The target is the VWFA domain-containing protein of Oppiella nova.

Target sequence: MSRNSKEGIVLAMDCAKTMRDECRRGDRSVFEVSAQCLRNIVRQKIFAETKNEYLLMRFSASDGVRVVPQKGGLMCPPNFHLLRHLMNDLSDVTRVTSDPISVMDALDEAIKQLVEYTRLKKLSDKKIALLTNFGHFDDKDMHRFDTDIGKRLRQLGIKLIII

Starting minibinder sequence: MELTEEELLEFYEENKEEFKEAYEQFPGIIVVPAEEAEETGSEEADVEDLFSSPPTKGILIALLLKYIRYKS

Predicted starting complex, target first:
Amino acid sequence: MSRNSKEGIVLAMDCAKTMRDECRRGDRSVFEVSAQCLRNIVRQKIFAETKNEYLLMRFSASDGVRVVPQKGGLMCPPNFHLLRHLMNDLSDVTRVTSDPISVMDALDEAIKQLVEYTRLKKLSDKKIALLTNFGHFDDKDMHRFDTDIGKRLRQLGIKLIII
Amino acid sequence: MELTEEELLEFYEENKEEFKEAYEQFPGIIVVPAEEAEETGSEEADVEDLFSSPPTKGILIALLLKYIRYKS
Repeated sequence: MSRNSKEGIVLAMDCAKTMRDECRRGDRSVFEVSAQCLRNIVRQKIFAETKNEYLLMRFSASDGVRVVPQKGGLMCPPNFHLLRHLMNDLSDVTRVTSDPISVMDALDEAIKQLVEYTRLKKLSDKKIALLTNFGHFDDKDMHRFDTDIGKRLRQLGIKLIII
Repeated sequence: MELTEEELLEFYEENKEEFKEAYEQFPGIIVVPAEEAEETGSEEADVEDLFSSPPTKGILIALLLKYIRYKS
């Protein structure tokens, strides 16, 4: 029961200026749509009776890979504090001015966070939700995914959701 | 070396059926357009919708990452 009842999810949000590009429909920036996606996910899960635990990361050149602190630890059940943080800190696209960094740095840290919590929480499922338009992506990123990051995701049973 | 959007799109179009196969057969990576994820809160995409319209660069790269893991 407790061993198979918890799902750990890292929400990794690209906060670089490249996210100011228009979304697929062209009506908003990718940043705005992705931030609303995060708020919707957390809002829905607060009322769902699941044992999901979340960690929010943001990444950009100015942030590096920044884990957003939460009450009671880094990964915790969805709650109104997390939702309020998403409403306050990811609400203003005009403040999204930083250069991008490699998404592989964000994935590397997300994997490390999930491994750490597996030792503590006996997570039954591990997921990373990566919210990015890949505004910066080159052959070095591809190679790193192929030879390292992707292999670690498979070996550790981590599902990657790219939004 | 930079991955150009034109090269990615050409490779995708030439291999579209393999990309669809990789998507259906390899569940470890999921690609969801941001607007769809916003509307539904779902971890699942409509596969027909995903492949029915011209992809953005971001979607192309996401599909490529899934493809290379499937081929590995």

Every structure and binding outcome here is a computed prediction, with no measurement behind it.

## Variant 1: V32D

Is the binder replacement V32D predicted to be a help, a hindrance, or neither for binding the target?

Prediction: A major hindrance, so the starting design remains the baseline. V32 sits in the binder's strand and forms a backbone hydrogen bond with target I162. With aspartate there, the binder cannot be placed reliably on the target. A likely reason is the cost of burying a charge beside this hydrophobic target strand.

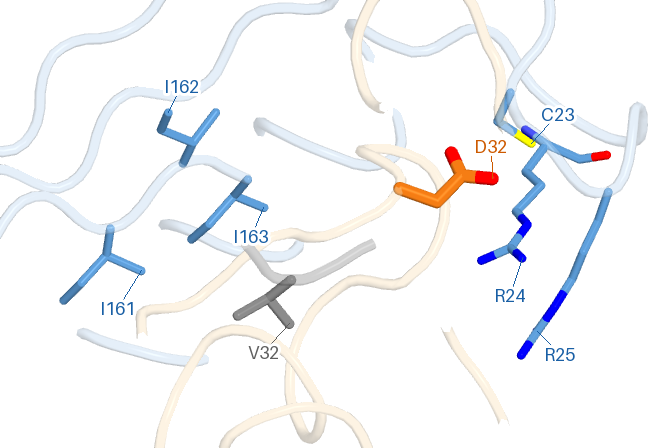
V32D is laid onto the earlier design's pose, with the old side chain gray, the new one orange, and target residues including I161, I162 and I163 blue. In every panel, a dashed line is a polar contact in that particular model; the description keeps to bonds found in a majority of the models.

## Variant 2: E35D

How would you describe the modelled impact of E35D on binding?

Prediction: Negligible, most likely, and the baseline keeps E35. In the binder's second helix, glutamate hydrogen-bonds to the backbone of target R24 and R25. The shorter aspartate forms salt bridges with those arginines instead, apparently an even trade.

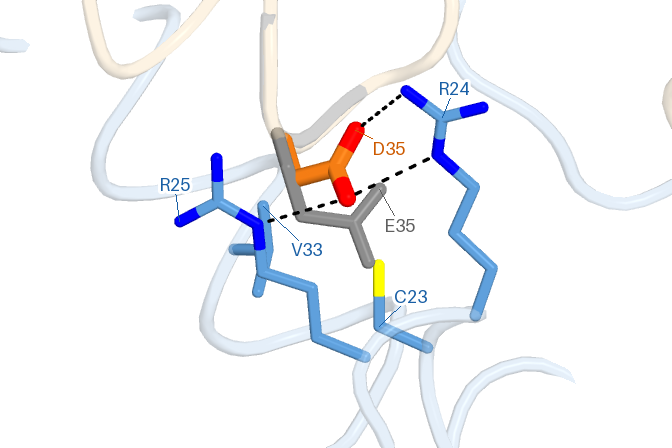
E35D is shown with target C23, R24, R25 and V33.

## Variant 3: G28S, I29V, A34H and P54H

Are G28S, I29V, A34H and P54H together expected to enhance or reduce affinity?

Prediction: Expected to reduce it sharply, and none is kept. In the baseline, binder G28 bonds to the backbone of target L160, and binder I29 rests against target F145 and L160, while binder A34 and P54 only graze the surface. The variant has no dependable bound arrangement. Disturbed strand pairing is plausible, but no single replacement can be blamed.

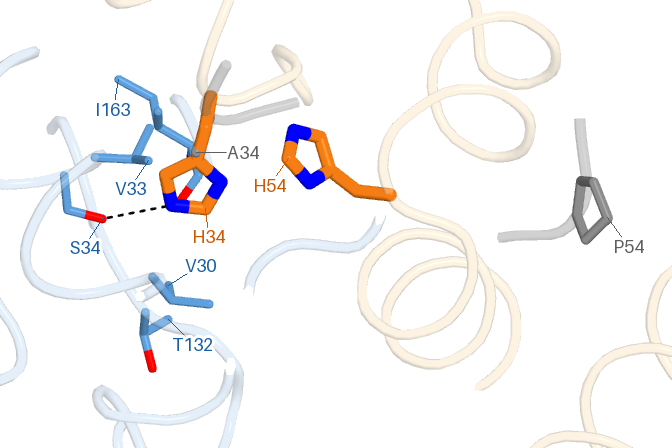
A34H and P54H are shown with target V30, V33, S34, T132 and I163.

## Variant 4: A34L

What is the computed verdict on A34L: a help, a hindrance, or neither?

Prediction: A help, and this variant becomes the baseline. Alanine in the second helix scarcely reaches target V33, S34 and I163, whereas leucine settles against these and target V30, probably filling a hydrophobic hollow. Elsewhere, binder L3 and T40 gain hydrogen bonds to target F137 and Q44, while binder E35 loses its bonds to the target backbone.

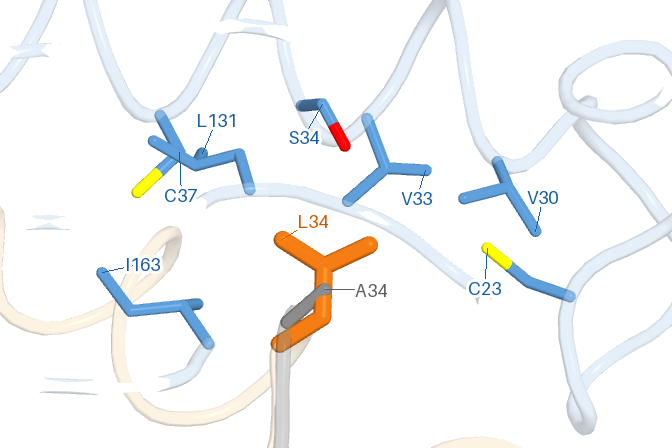
A34L is shown amid target residues including V30, V33, S34 and I163.

## Variant 5: E38Q and A62T

What impact are E38Q and A62T predicted to have on binding?

Prediction: Negative, most likely, so both are dropped. Glutamine at binder position 38 preserves contact with target V33, Q36, C37 and N40 but loses the salt bridge to target R28. In the fourth helix, threonine touches target I162 just as alanine does, and binder L3 separates from target F137. The lost charge pair may matter, though its effect is not isolated.

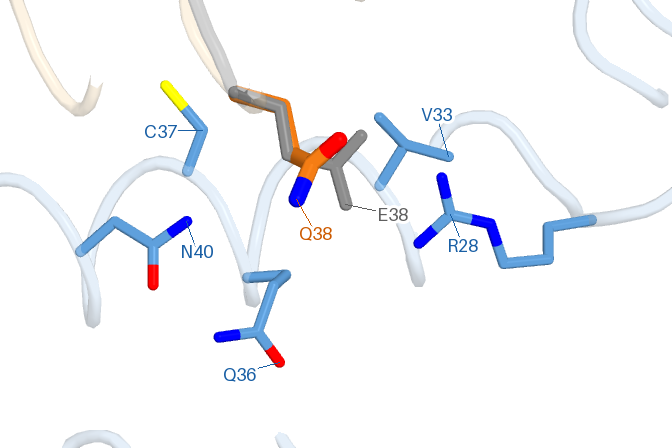
E38Q is shown with target R28, V33, Q36, C37 and N40.

## Variant 6: L34E

Is L34E expected to be affinity-enhancing or affinity-reducing?

Prediction: Expected to be reducing, so L34 stays. Leucine spans target V30, V33, S34 and I163, while glutamate retains only V33. A carboxylate prefers water or a polar partner, which suggests that this patch rewards hydrophobic bulk more than length alone.

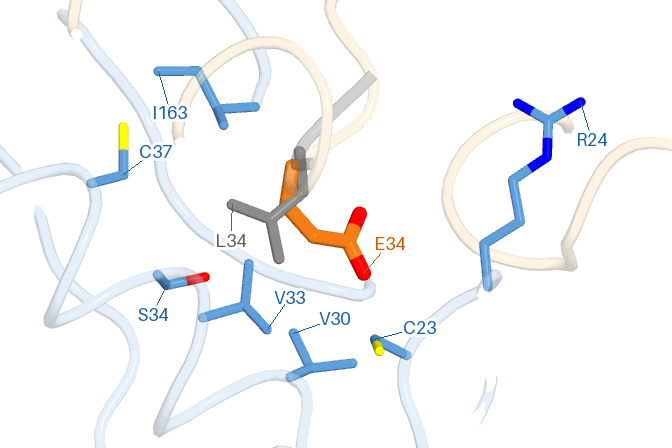
L34E is shown near target V30, V33, S34 and I163.

## Variant 7: A62M

Would A62M be a help, a hindrance, or neither for predicted binding?

Prediction: A large hindrance, and the baseline keeps A62. This fourth-helix alanine lies against target I162, and methionine extends to target F134 and I163 as well. The added contacts do not explain the loss, though the longer side chain may crowd a tight space.

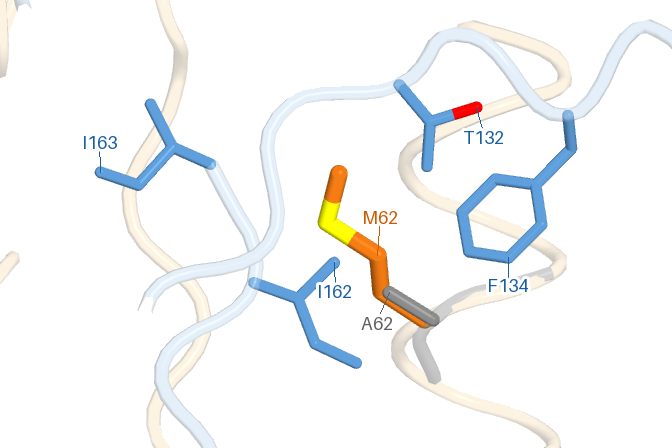
A62M is shown with target T132, F134, I162 and I163.

## Variant 8: M1S

How would you describe the computed effect of M1S on binding?

Prediction: Positive, most likely, and S1 joins the baseline. Methionine at the binder's N-terminus only brushes target D138 and D139. Serine makes a backbone-to-backbone hydrogen bond with D139 and a further hydrogen bond to it, so a small polar residue seems to suit this acidic spot.

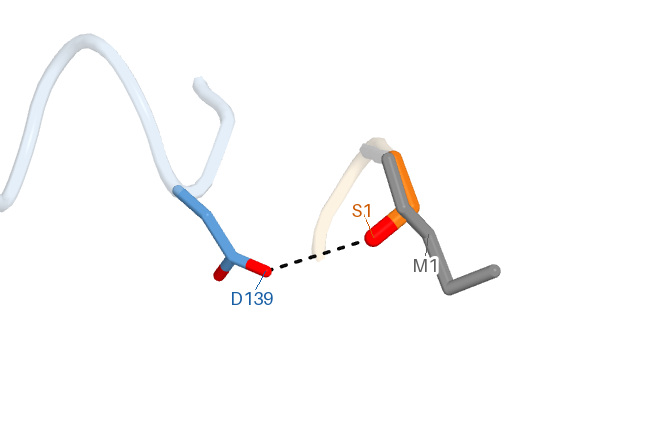
M1S is shown beside target D139.

## Variant 9: R69Y

Is R69Y expected to raise or lower affinity?

Prediction: Expected to do neither, and the baseline is unchanged. In the fourth helix, arginine contacts target F145, G150 and K151 and forms a salt bridge with target D146, but sits near the like-charged target R154. Tyrosine gives up the bridge and lies against F145 and R154. Lost attraction and relieved repulsion may cancel.

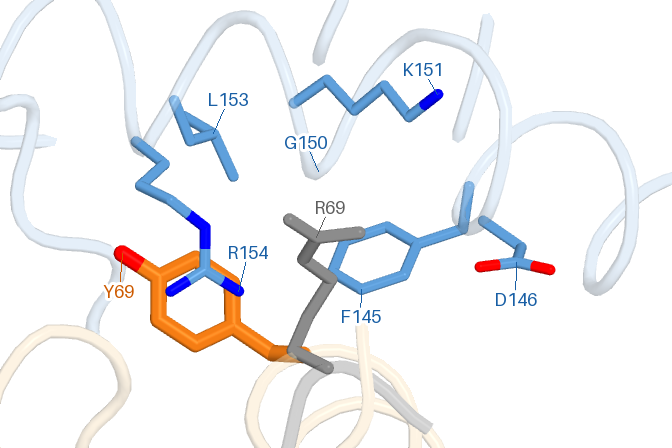
R69Y is shown with target residues including F145, D146 and R154.

## Variant 10: E2Q and T56Y

Are E2Q and T56Y modelled as a help, a hindrance, or neither?

Prediction: A hindrance, so neither is carried forward. Both lie in binder loops. Position 2 skims the target from G135 to D138 before and after, and position 56 stays against target R24. These contacts do not account for the decline or reveal which replacement causes it.

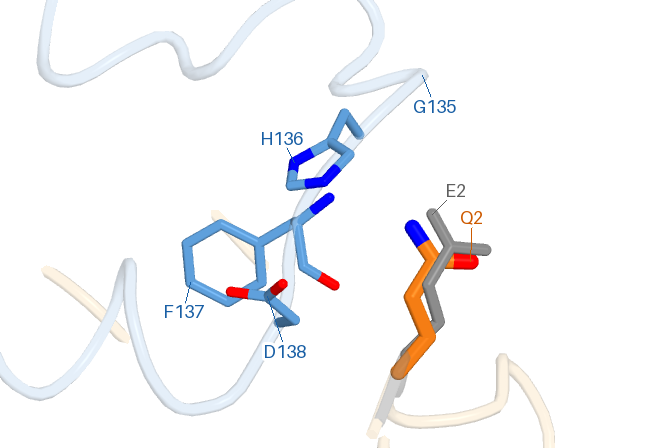
E2Q is shown with target G135, H136, F137 and D138.

## Variant 11: A37L and T56M

What is the predicted impact of A37L with T56M?

Prediction: Strongly negative, most likely, and both are discarded. In the baseline, A37 in the second helix meets target I163, and binder T56 meets target R24. No trustworthy complex emerges for the variant. Leucine may overfill the space beside I163, but methionine could also contribute.

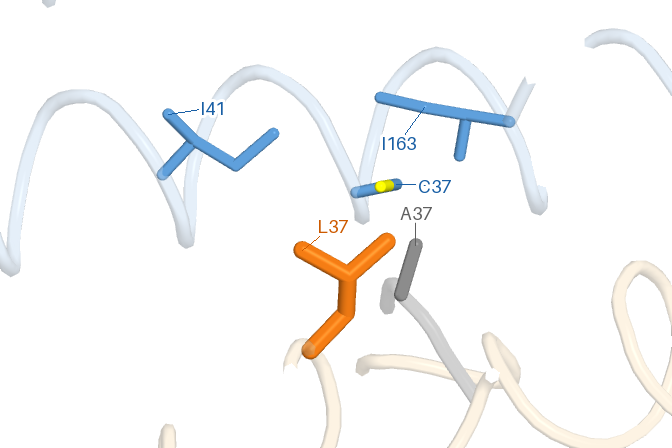
A37L is shown with target C37, I41 and I163.

## Variant 12: G58A

Should G58A be expected to enhance or reduce affinity?

Prediction: Expected to do neither, so G58 remains. This glycine in the fourth helix lies at the edge of contact with target N133 and F134. Alanine's methyl group reaches N133, apparently too small an addition to matter.

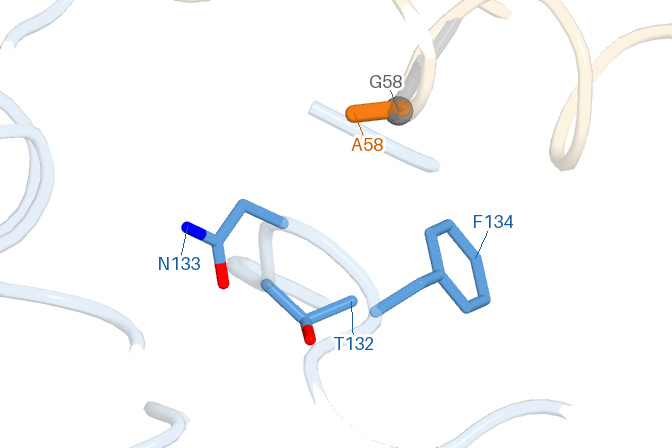
G58A is shown with target T132, N133 and F134.

## Variant 13: E2T and E39Q

What is the computed verdict on E2T with E39Q: a help, a hindrance, or neither?

Prediction: Neither, really, and the baseline stands. Binder position 2 loses its faint contact with the target loop around H136. Glutamine at position 39, in the second helix, gives up a salt bridge to target R25, which suggests that this charge pair is dispensable.

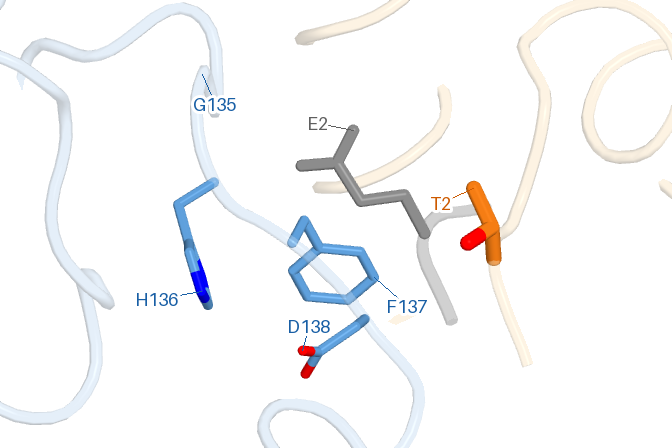
E2T is shown with the target stretch from G135 to D138.

## Variant 14: R69I

How would you describe the modelled impact of R69I?

Prediction: Negligible, most likely, so it is not adopted. Isoleucine touches target G150, and its backbone hydrogen-bonds to target R154. As with tyrosine, the salt bridge to target D146 and the repulsion from R154 disappear together, perhaps offsetting each other.

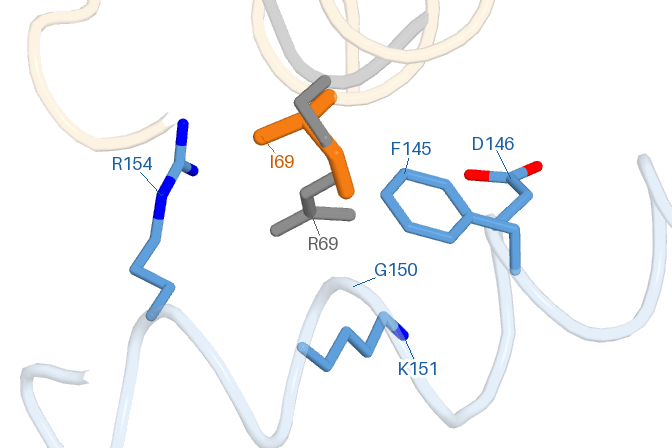
R69I is shown near target D146, G150 and R154.

## Variant 15: I30T, E43F, I59T and R69A

Is the combination of I30T, E43F, I59T and R69A expected to be affinity-enhancing or affinity-reducing?

Prediction: Expected to be enhancing, and all four enter the baseline. Binder loop residue E43 touches target I161 but lies near the like-charged target E7. Phenylalanine removes that repulsion and nestles among target I9, I41, A129 and I161.

In the binder's strand, T30 loses contact with target K159 but preserves the backbone bonds to target L160 and I162. Binder position 59 has no lasting contact either way, and A69 trades arginine's contacts for a backbone bond to target R154. The aromatic ring in a hydrophobic patch is a plausible source of the gain, but no variant tests it alone.

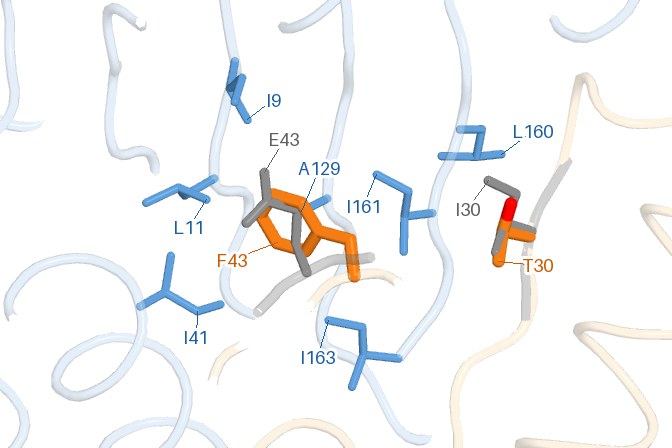
E43F and I30T are shown with target residues including I9, I41, A129 and I161.

## Variant 16: L3F and K66V

Do L3F and K66V help predicted binding, hinder it, or do neither?

Prediction: They help, and this variant becomes the baseline. In the binder's N-terminal loop, leucine contacts target F137 and M142, and the broader phenylalanine also covers target D138 and D139. Position 66, in the fourth helix, makes no persistent target contact as either residue. The ring's wider coverage may explain the gain, although an indirect effect of valine cannot be excluded.

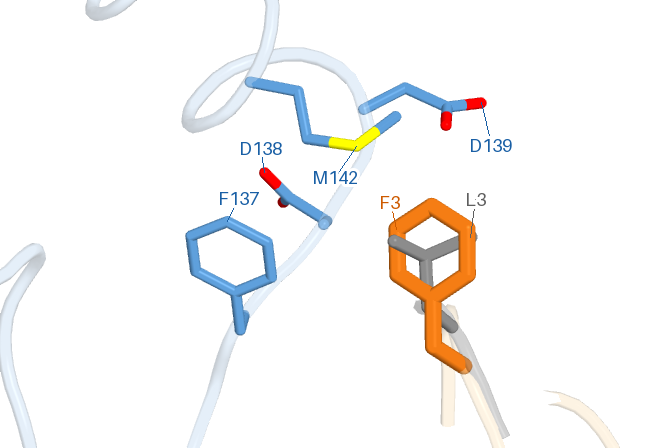
L3F is shown with target F137, D138, D139 and M142.

## Variant 17: E24R

What impact is E24R computed to have on binding?

Prediction: Negligible, most likely, and the binder keeps E24. Neither side chain engages the target steadily from this first-helix position, which probably explains why even a charge reversal is tolerated.

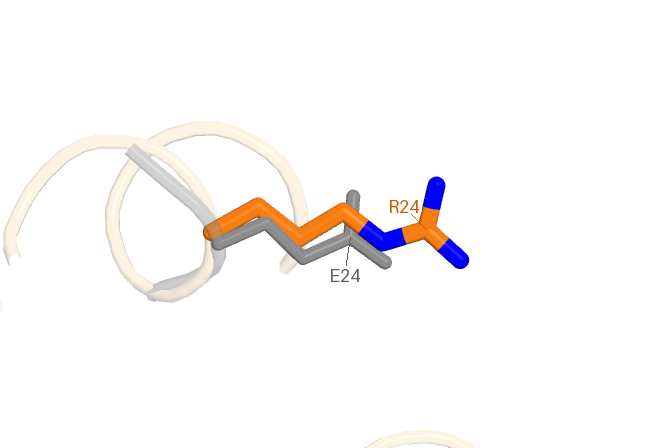
E24R is shown with no target residue close enough to be drawn.

## Variant 18: S53T

Is S53T expected to strengthen or weaken binding?

Prediction: Expected to do neither, so S53 stays. Threonine keeps the hydroxyl and adds a methyl group, a modest change at a binder loop position that has no sustained target contact before or after.

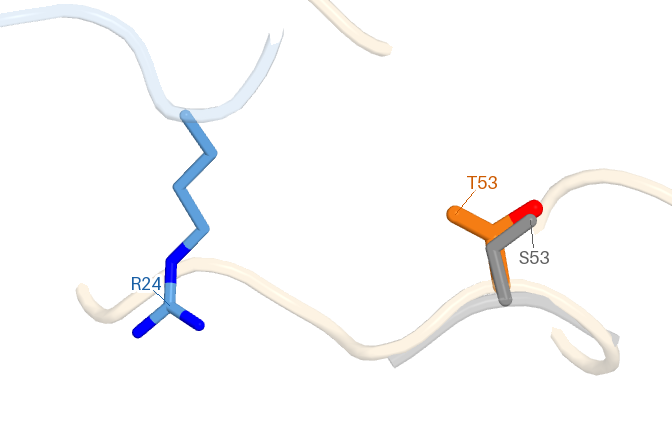
S53T is shown with target R24.

## Variant 19: G58A

On the current baseline, is G58A predicted to be a help, a hindrance, or neither?

Prediction: Neither, really, and glycine is retained. Alanine again turns a glancing approach to target N133 and F134 into contact with N133. The replacements adopted since variant 12 do not appear to make that contact more valuable.

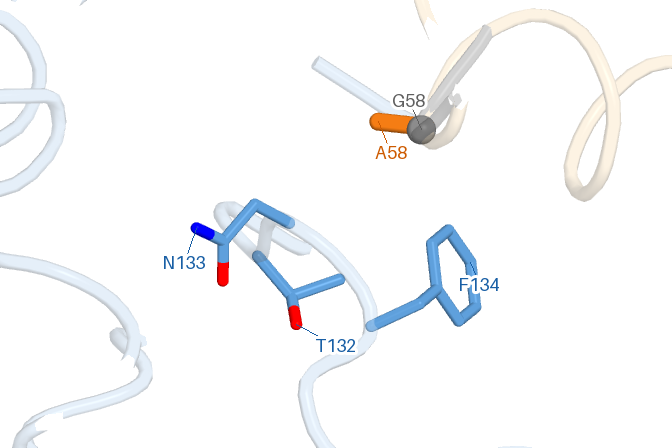
G58A is shown beside target T132, N133 and F134.

## The overall best

Which design comes out on top?

Variant 16 does, and it is predicted to bind far better than the starting design. It carries M1S, L3F, I30T, A34L, E43F, I59T, K66V and R69A.

Final sequence: SEFTEEELLEFYEENKEEFKEAYEQFPGITVVPLEEAEETGSFEADVEDLFSSPPTKGTLIALLLVYIAYKS

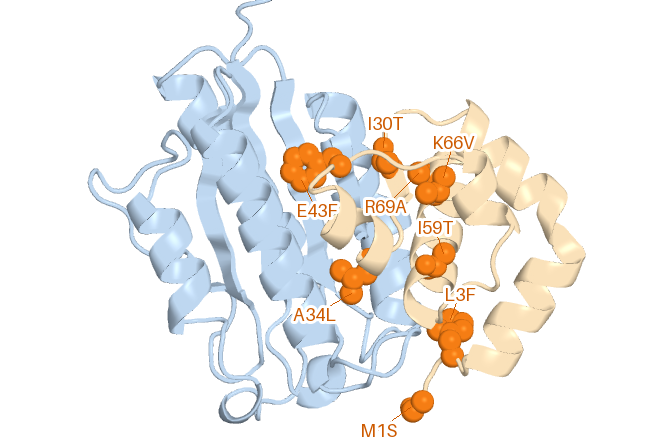
The whole final complex is shown with the target pale blue, the binder pale orange, and side chains that differ from the start as orange spheres.

## What the target wants

What do the predictions favor in a binder?

They favor a paired strand flanked by well-fitted hydrophobic side chains. Binder G28, T30 and V32 hydrogen-bond through their backbones to target L160 and I162, with binder I29 lying against the same residues. Leucine suits binder position 34, beside target V30, V33 and I163. Phenylalanine appears to suit position 43, beside target I9 and I41, and position 3, beside target F137 and M142, though each arrives with other replacements. Binder I61, L64, L65 and I68, never varied here, together cover target F134, F137, M142 and F145.

Among polar positions, the predictions support keeping binder E38 opposite target R28, with the caveat that it is never changed alone. They also favor serine at position 1, although its bonds to target D139 are not among the final model's contacts. Binder positions 35, 39, 58 and 69 appear tolerant of the replacements tried.

The predictions disfavor negative charge at binder positions 32 and 34, and bulk at position 62 and possibly 37, where alanine already meets the target. They favor adding hydrophobic bulk only where the target has room for it, while leaving the strand pairing intact.